Interviewer: The target is a cytidyltransferase-like domain-containing protein, or possibly one domain of it: MMNPLERLNALPEEITRTFHSDFLFLIGPDNIQHFPVRHWTHEQKLQELTKRFDHSLMVTTWQEHEVIYSPELPVFALIPKNINKK

The starting design is a 91-residue minibinder: MKIILKRLSDGRAYFIIELNANYYEEEDARLYAKFHGAIKFVYDPKKNVYEIIIDATGMSEREIKIQLMLLKGISSFFGKEPVEVEEIVEQ

A model of the two together, with the target as the first chain:
């Protein structure tokens, strides 16, 4: 199974430029979903992802965005971060 | 949800997205409209849908494929409605 960072690096730039903190992204092998989360806390996002994946989750980072995944699942989550400044 | 790619005889093109109001609240539908750069947002009470119109005039084939992939990804986190895609070409 290709790891989530390799899959993210392979995405068209037109898609990755859409990553915005108002949304949570679920990235599958052949699709990308985005859900409004502007009213959710980070804890709420993690709680709902844990319920949805029903697996032990690992955390990593891609271009300062948080990536939440399981090596046993083909779908992973991307939580965009505010990157107003470096 | 229904996605229509409409092409007009004068060369203009639009994506028309109908979001079932039973699955999406107005605030979220407006957020999707803003996120996708819609030129029009309206509620249709007869169909009970939020209608989102995106200008697709001049988009390349590649740009259309990417936009369609993103539009198909509009989802309610807690529920899914089927996605229908239709292409309409007017004379």
């Amino acid at each position: 199974m290709m790891n989530p960072l390799e899959r993210l690096n392979a995405l068209p730039e037109e898609i990755t430029r859409t990553f915005h903190s108002d949304f949570l992204f679920l990235i599958g092998p052949d699709n990308i979903q985005h859900f409004p989360v502007r009213h959710w806390t980070h804890e709420q996002k993690l709680q709902e992802l844990t319920k949805r994946f029903d697996h032990s989750l690992m955390v990593t980072t891609w271009q300062e965005h948080e990536v939440i995944y399981s090596p046993e699942l083909p779908v992973f989550a991307l939580i965009p971060k505010n990157i107003n400044k470096k | 949800m229904k996605i229509i790619l409409k092409r007009l005889s004068d060369g203009r093109a639009y994506f028309i997205i109908e979001l079932n109001a039973n699955y999406y609240e107005e605030e979220d539908a407006r957020l999707y409209a803003k996120f996708h750069g819609a030129i029009k947002f309206v509620y249709d009470p007869k169909k009970n849908v939020y209608e989102i119109i995106i200008d697709a005039t001049g988009m390349s084939e590649r740009e259309i494929k990417i936009q369609l992939m993103l539009l198909k990804g509009i989802s309610s986190f807690f529920g899914k409605e089927p996605v229908e895609v239709e292409e309409i070409v007017e004379q």

Where do they meet?

Designer: The site centres on target strand residues F23, F25 and I32 through P36, flanked by helices bearing E14, I15, T18, E48 and R52, and by loops bearing D22, R38, H39 and W40. The binder covers it with helix 1, helix 2 and the loop that follows. All structures and outcomes here are computed by a structural model, so they are plausible but unverified by measurement.

Interviewer: The first trial is Y32→F, in binder helix 1. The tyrosine rests against target F23, H34 and P36 and hydrogen-bonds to the H34 backbone. What happens?

Designer: Predicted binding is improved, and this becomes the incumbent, the best design so far. Phenylalanine keeps the packing, and binder S75 gains a backbone hydrogen bond with target H34, although binder F78 loses its contacts. The hydroxyl may have been competing with the loop for that backbone.

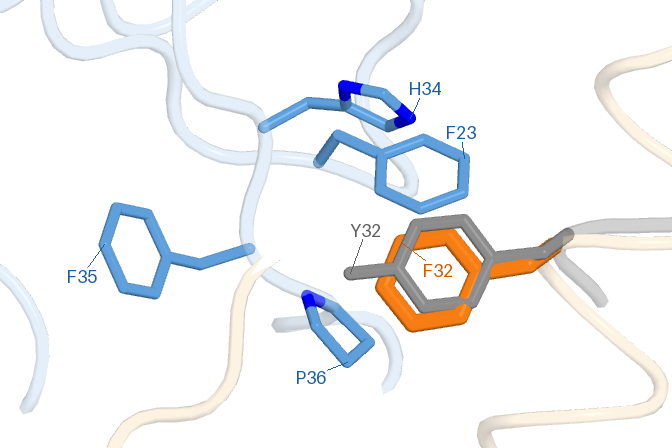
Y32→F beside target F23, H34, F35 and P36, with the old side chain gray, the new one orange and target residues blue. The close-ups each come from a single predicted structure, whose polar contacts are dashed; some don't hold up in repeat predictions, and the text doesn't count them.

Interviewer: What about E25→D + M69→F? Binder E25, in a loop, has no lasting contact, while M69 in helix 2 touches target I15.

Designer: The modelled interaction gets stronger, and both mutations are carried forward. D25 also stays clear of the target, whereas F69 reaches D30, N31 and I32 as well as I15. The ring's broader coverage is the likelier cause, but the two changes are not tested separately.

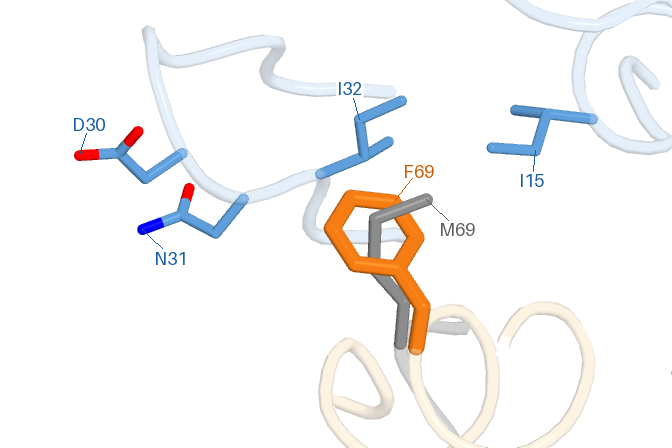
M69→F with target I15, D30, N31 and I32.

Interviewer: Next is S75→Y, in the loop after helix 2. Serine hydrogen-bonds to target Q33, pairs backbones with H34 and touches F35.

Designer: That is a large predicted loss. Tyrosine keeps the backbone pairing and lies against target Q33 and F35, but the bond to Q33 disappears, as does one between binder E27 and target H39. A small polar side chain probably fits this close approach better.

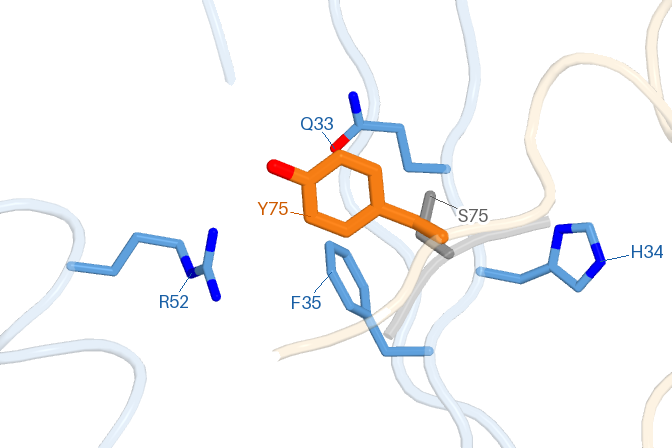
S75→Y with target Q33, H34, F35 and R52.

Interviewer: Binder H36, in helix 1, hydrogen-bonds to target H34. How does H36→N fare?

Designer: It is predicted to be strongly deleterious. Asparagine makes no stable contact with the target. It can form hydrogen bonds, but is presumably too short to make this one.

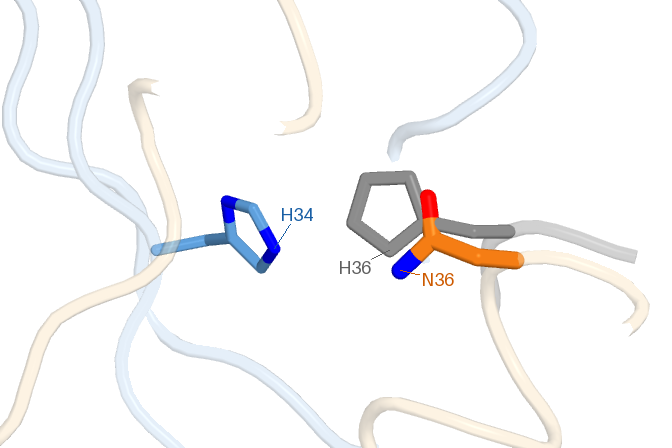
H36→N with target H34.

Interviewer: And F78→K? This loop phenylalanine began against target W40 and E48, but has no persistent contact in the incumbent.

Designer: A predicted gain, so K78 joins the incumbent. The lysine has no steady partner either, though neighbouring binder F77 picks up target V37. The contacts do little to explain the result; perhaps an exposed position suits a charged residue better than an unused hydrophobic ring.

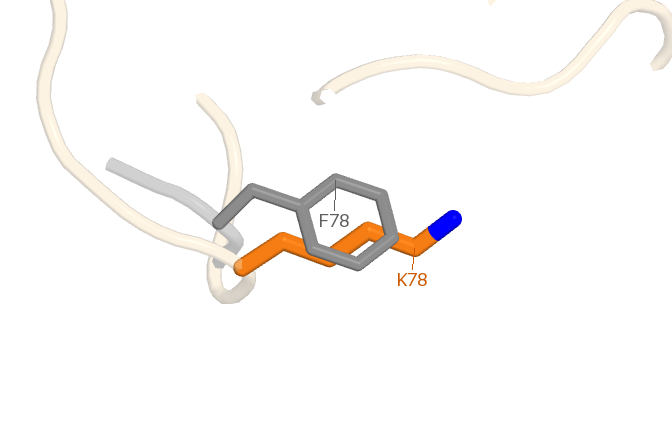
F78→K, with no target residue near enough to be drawn.

Interviewer: In the same loop, I74 leans on target H34. What does I74→F do?

Designer: Predicted binding is reduced. F74 spreads over target F23, H34 and P36, and binder F32 loses its hold on those same residues. The two rings appear to crowd into one space.

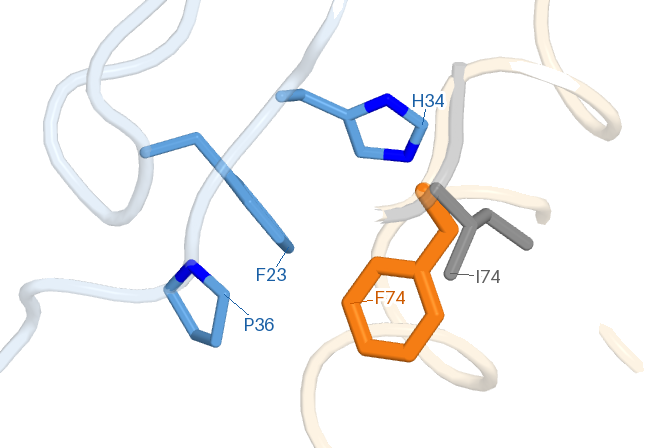
I74→F with target F23, H34 and P36.

Interviewer: Then D28→A, in helix 1, where aspartate touches target P36.

Designer: The mutation is predicted to be neutral, and the incumbent stays. Alanine still touches P36, suggesting that the carboxylate is dispensable. Binder K34 comes close to the like-charged target R38, with no evident net cost.

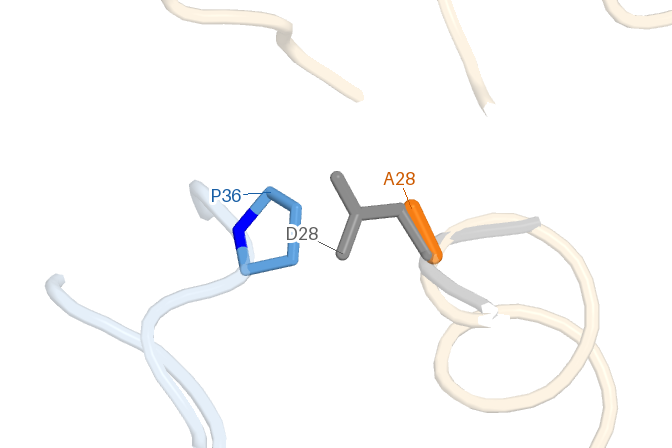
D28→A with target P36.

Interviewer: G73, in helix 2, hydrogen-bonds through its backbone to target H34, including to that residue's backbone. What comes of G73→S?

Designer: The modelled interaction gets weaker. Serine preserves those bonds, adds its own to H34 and touches target I32, so the contacts alone don't explain the loss. A side chain may strain the fit where the backbones come so close.

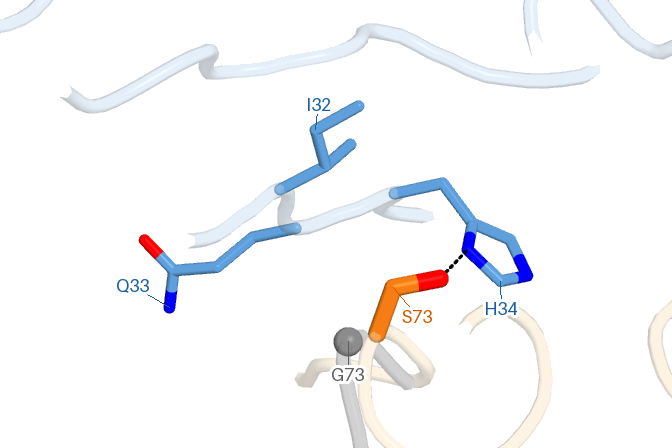
G73→S with target I32, Q33 and H34.

Interviewer: How about L31→K? This helix 1 leucine lies against target D22 and R38.

Designer: Predicted binding is sharply reduced. The binder shifts position, lysine finds no lasting partner, and the contacts of binder E27 with target H39 and binder F77 with target V37 are lost. A positive charge beside target R38 is probably unwelcome, even with D22 nearby.

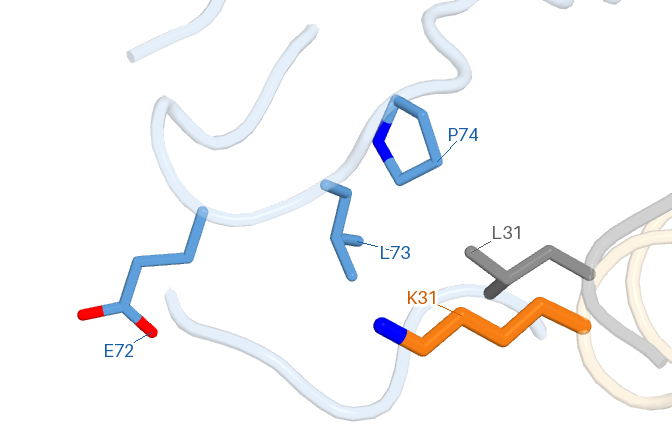
L31→K with target E72, L73 and P74, the old binder superimposed on the variant's pose.

Interviewer: Back at binder position 32, the phenylalanine covers target F23, H34 and P36. What about F32→Q?

Designer: Predicted binding is essentially unchanged, so F32 stays. Glutamine touches F23 and hydrogen-bonds to H34, which may offset the packing it gives up. An aromatic ring seems optional here, and unlike the original tyrosine, glutamine coexists with the backbone pairing of binder S75.

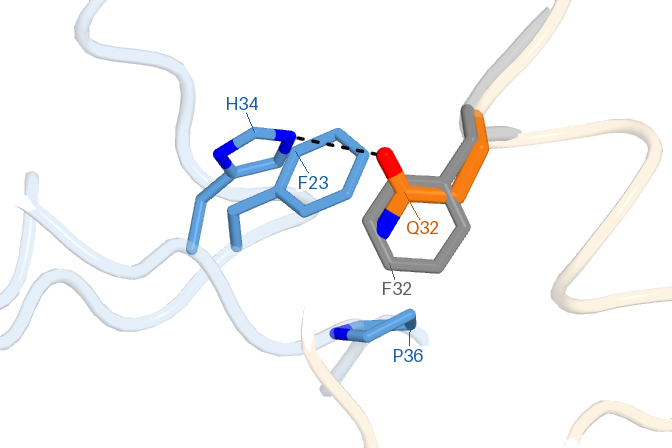
F32→Q with target F23, H34 and P36.

Interviewer: Binder L70, in helix 2, sits on target I15. What is the effect of L70→M?

Designer: There is no clear predicted gain or loss, and leucine is retained. Methionine touches both I15 and I32 on the target, and binder I66 also reaches I15. Either hydrophobic side chain seems to fill the space adequately.

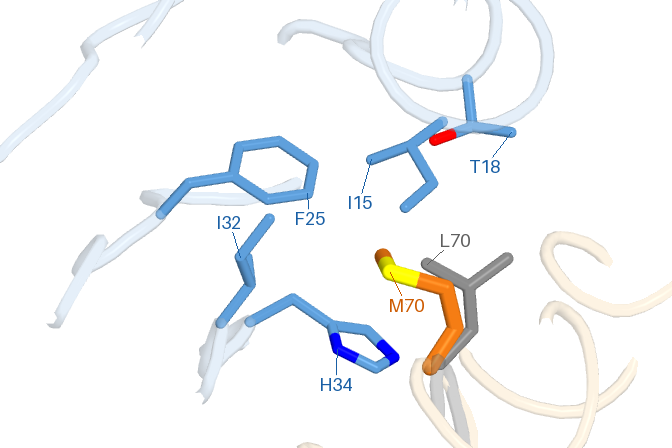
L70→M with target I15, T18, F25, I32 and H34.

Interviewer: Now H36→F + G73→S. Both original residues hydrogen-bond to target H34, the glycine through its backbone.

Designer: Together they give a large predicted loss. F36 rests on H34 but cannot hydrogen-bond, S73 makes the same contacts as before, and binder F35 slips off target F25. A new salt bridge from binder E27 to target R38 doesn't compensate. S73 alone costs less, so losing the histidine probably adds to the damage, consistent with the asparagine result.

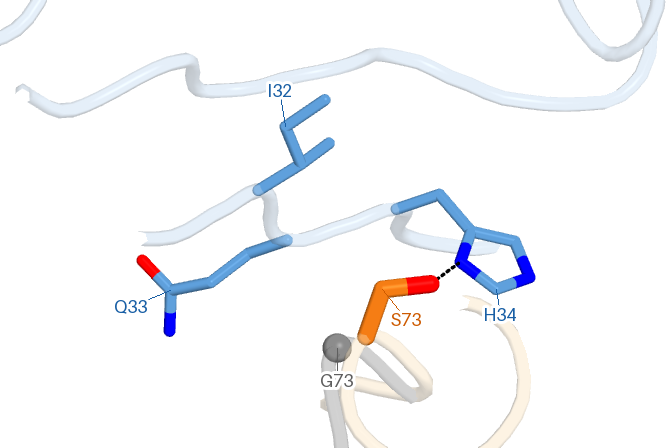
G73→S in the double mutant, with target I32, Q33 and H34.

Interviewer: What about L31→M, again replacing the leucine against target D22 and R38?

Designer: This is predicted to be neutral, leaving the incumbent in place. Methionine keeps both contacts and extends to target F23 and P36. Given the lysine result, an uncharged, hydrophobic side chain seems to matter more than its exact shape.

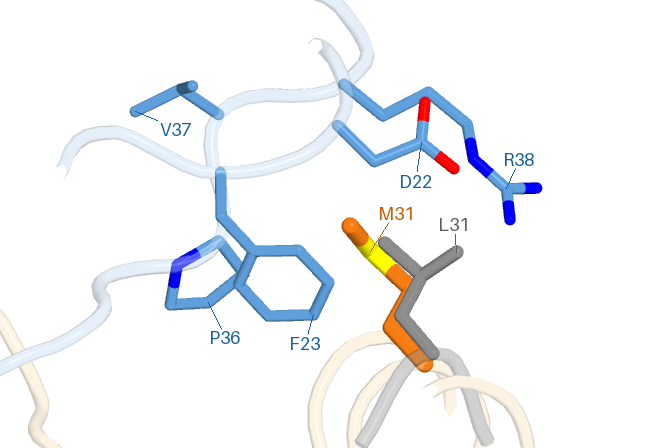
L31→M with target D22, F23, P36, V37 and R38.

Interviewer: Binder F69 now touches target I15, N31 and I32. How does F69→Y compare?

Designer: The modelled interaction is about as strong, and F69 is kept. Tyrosine touches the same residues without adding a hydrogen bond, so the ring probably does the work in both.

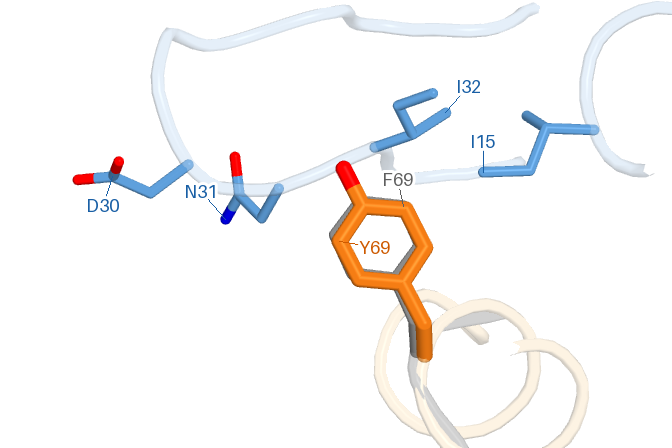
F69→Y with target I15, D30, N31 and I32.

Interviewer: And L70→A, at the leucine resting on target I15?

Designer: It is predicted to be severely deleterious. The model no longer places the binder with confidence, so no new contacts can be trusted. Since methionine is tolerated, alanine probably leaves a hydrophobic gap, whether against the target or within the binder.

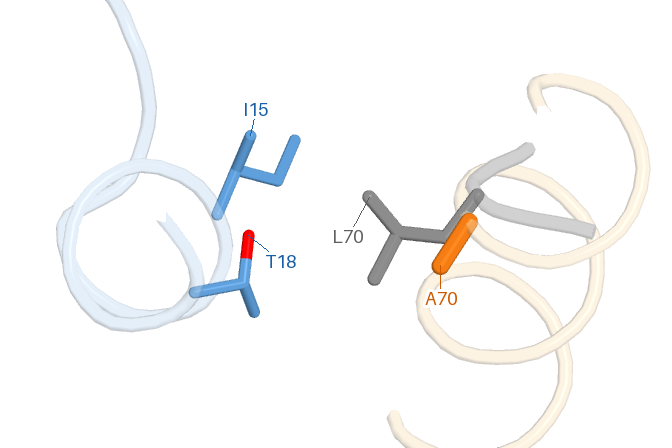
L70→A with target I15 and T18.

Interviewer: Take F32→Y + I74→Y. Binder F32 covers target F23, H34 and P36, and I74 touches H34.

Designer: The modelled interaction gets much weaker. Y74 occupies that patch, while Y32 only grazes F23 and H34. This resembles the crowding with F74, but tyrosine at 32 is also less favoured by itself, so both mutations may contribute.

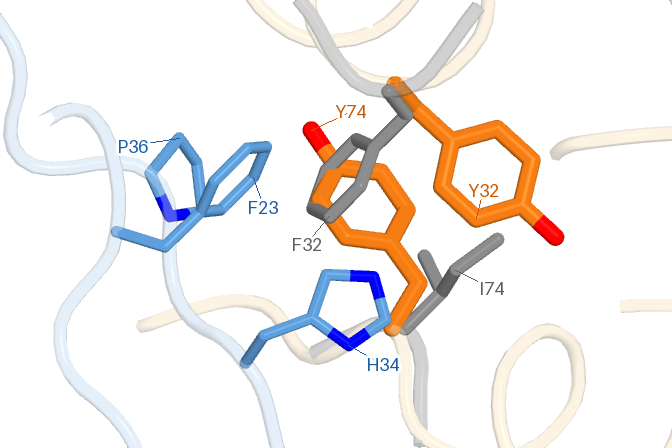
F32→Y + I74→Y with target F23, H34 and P36.

Interviewer: What happens with S75→P? The serine bonds to target Q33 and the H34 backbone, and packs against Q33 and F35.

Designer: Predicted binding is reduced. Proline touches target H34 and F35, but lacks both a hydroxyl and a backbone NH, and those hydrogen bonds vanish. Binder F77 also loses target F35, V37 and W40, suggesting that the rigid residue reshapes the loop.

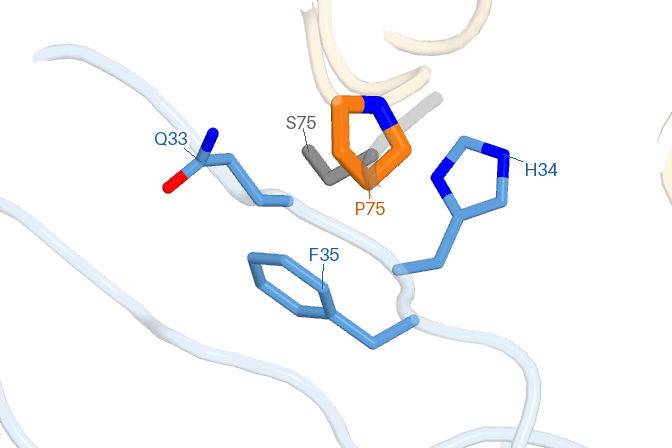
S75→P with target Q33, H34 and F35.

Interviewer: Consider G73→V + F77→Y. The glycine backbone bonds to target H34, and F77, in the loop, nestles against target F35, V37, W40 and E48.

Designer: The predicted loss is large, with no reliable placement of the binder. Branched valine is a plausible culprit, since even serine is unfavourable at 73, but the tyrosine is never tested alone and cannot be cleared.

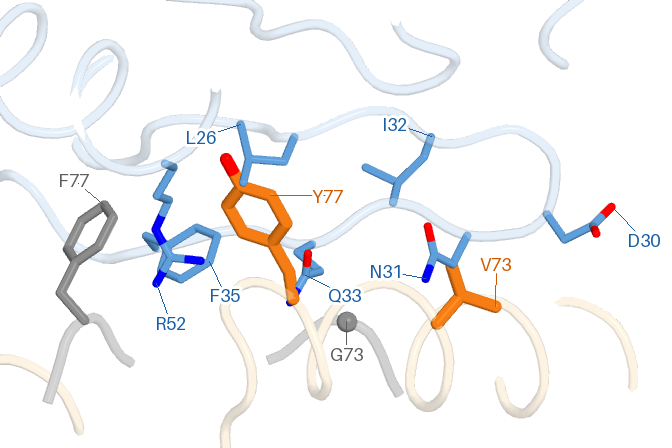
G73→V + F77→Y laid onto the earlier design's pose, with target L26, D30, N31, I32, Q33, F35 and R52.

Interviewer: Which design comes out best overall?

Designer: The one carrying E25→D + Y32→F + M69→F + F78→K. Its interface is confidently modelled, and its predicted binding is greatly improved over the start.

Its sequence is: MKIILKRLSDGRAYFIIELNANYYDEEDARLFAKFHGAIKFVYDPKKNVYEIIIDATGMSEREIKIQLFLLKGISSFKGKEPVEVEEIVEQ

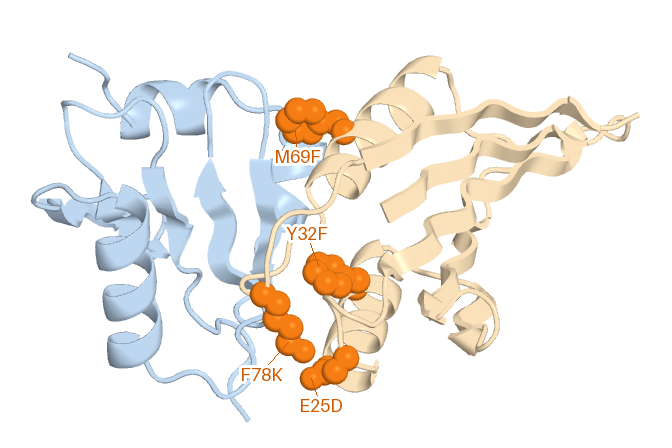
The whole final complex, with the target pale blue, the binder pale orange and side chains that differ from the start as orange spheres.

Interviewer: So what does this target want from a binder?

Designer: The predictions favour a close fit around target H34. On the binder, that means histidine at 36 for its hydrogen bond, glycine at 73 and serine at 75 for backbone pairing, and isoleucine rather than an aromatic ring at 74.

Around that centre, they favour leucine or methionine at binder 31 and 70, phenylalanine or glutamine at 32, and phenylalanine or tyrosine at 69, though that ring's benefit is seen only alongside D25. Lysine is preferred to phenylalanine at 78, and 28 tolerates alanine. Binder F35 and F77 provide broad packing, and R62 forms a salt bridge with target E14, but none is tested by itself.

The changes to avoid, according to the model, are lysine at 31, alanine at 70, loss of the histidine at 36, added bulk at 73 to 75, and proline at 75. Extra contacts alone are a poor guide, since several mutations add them with no predicted gain.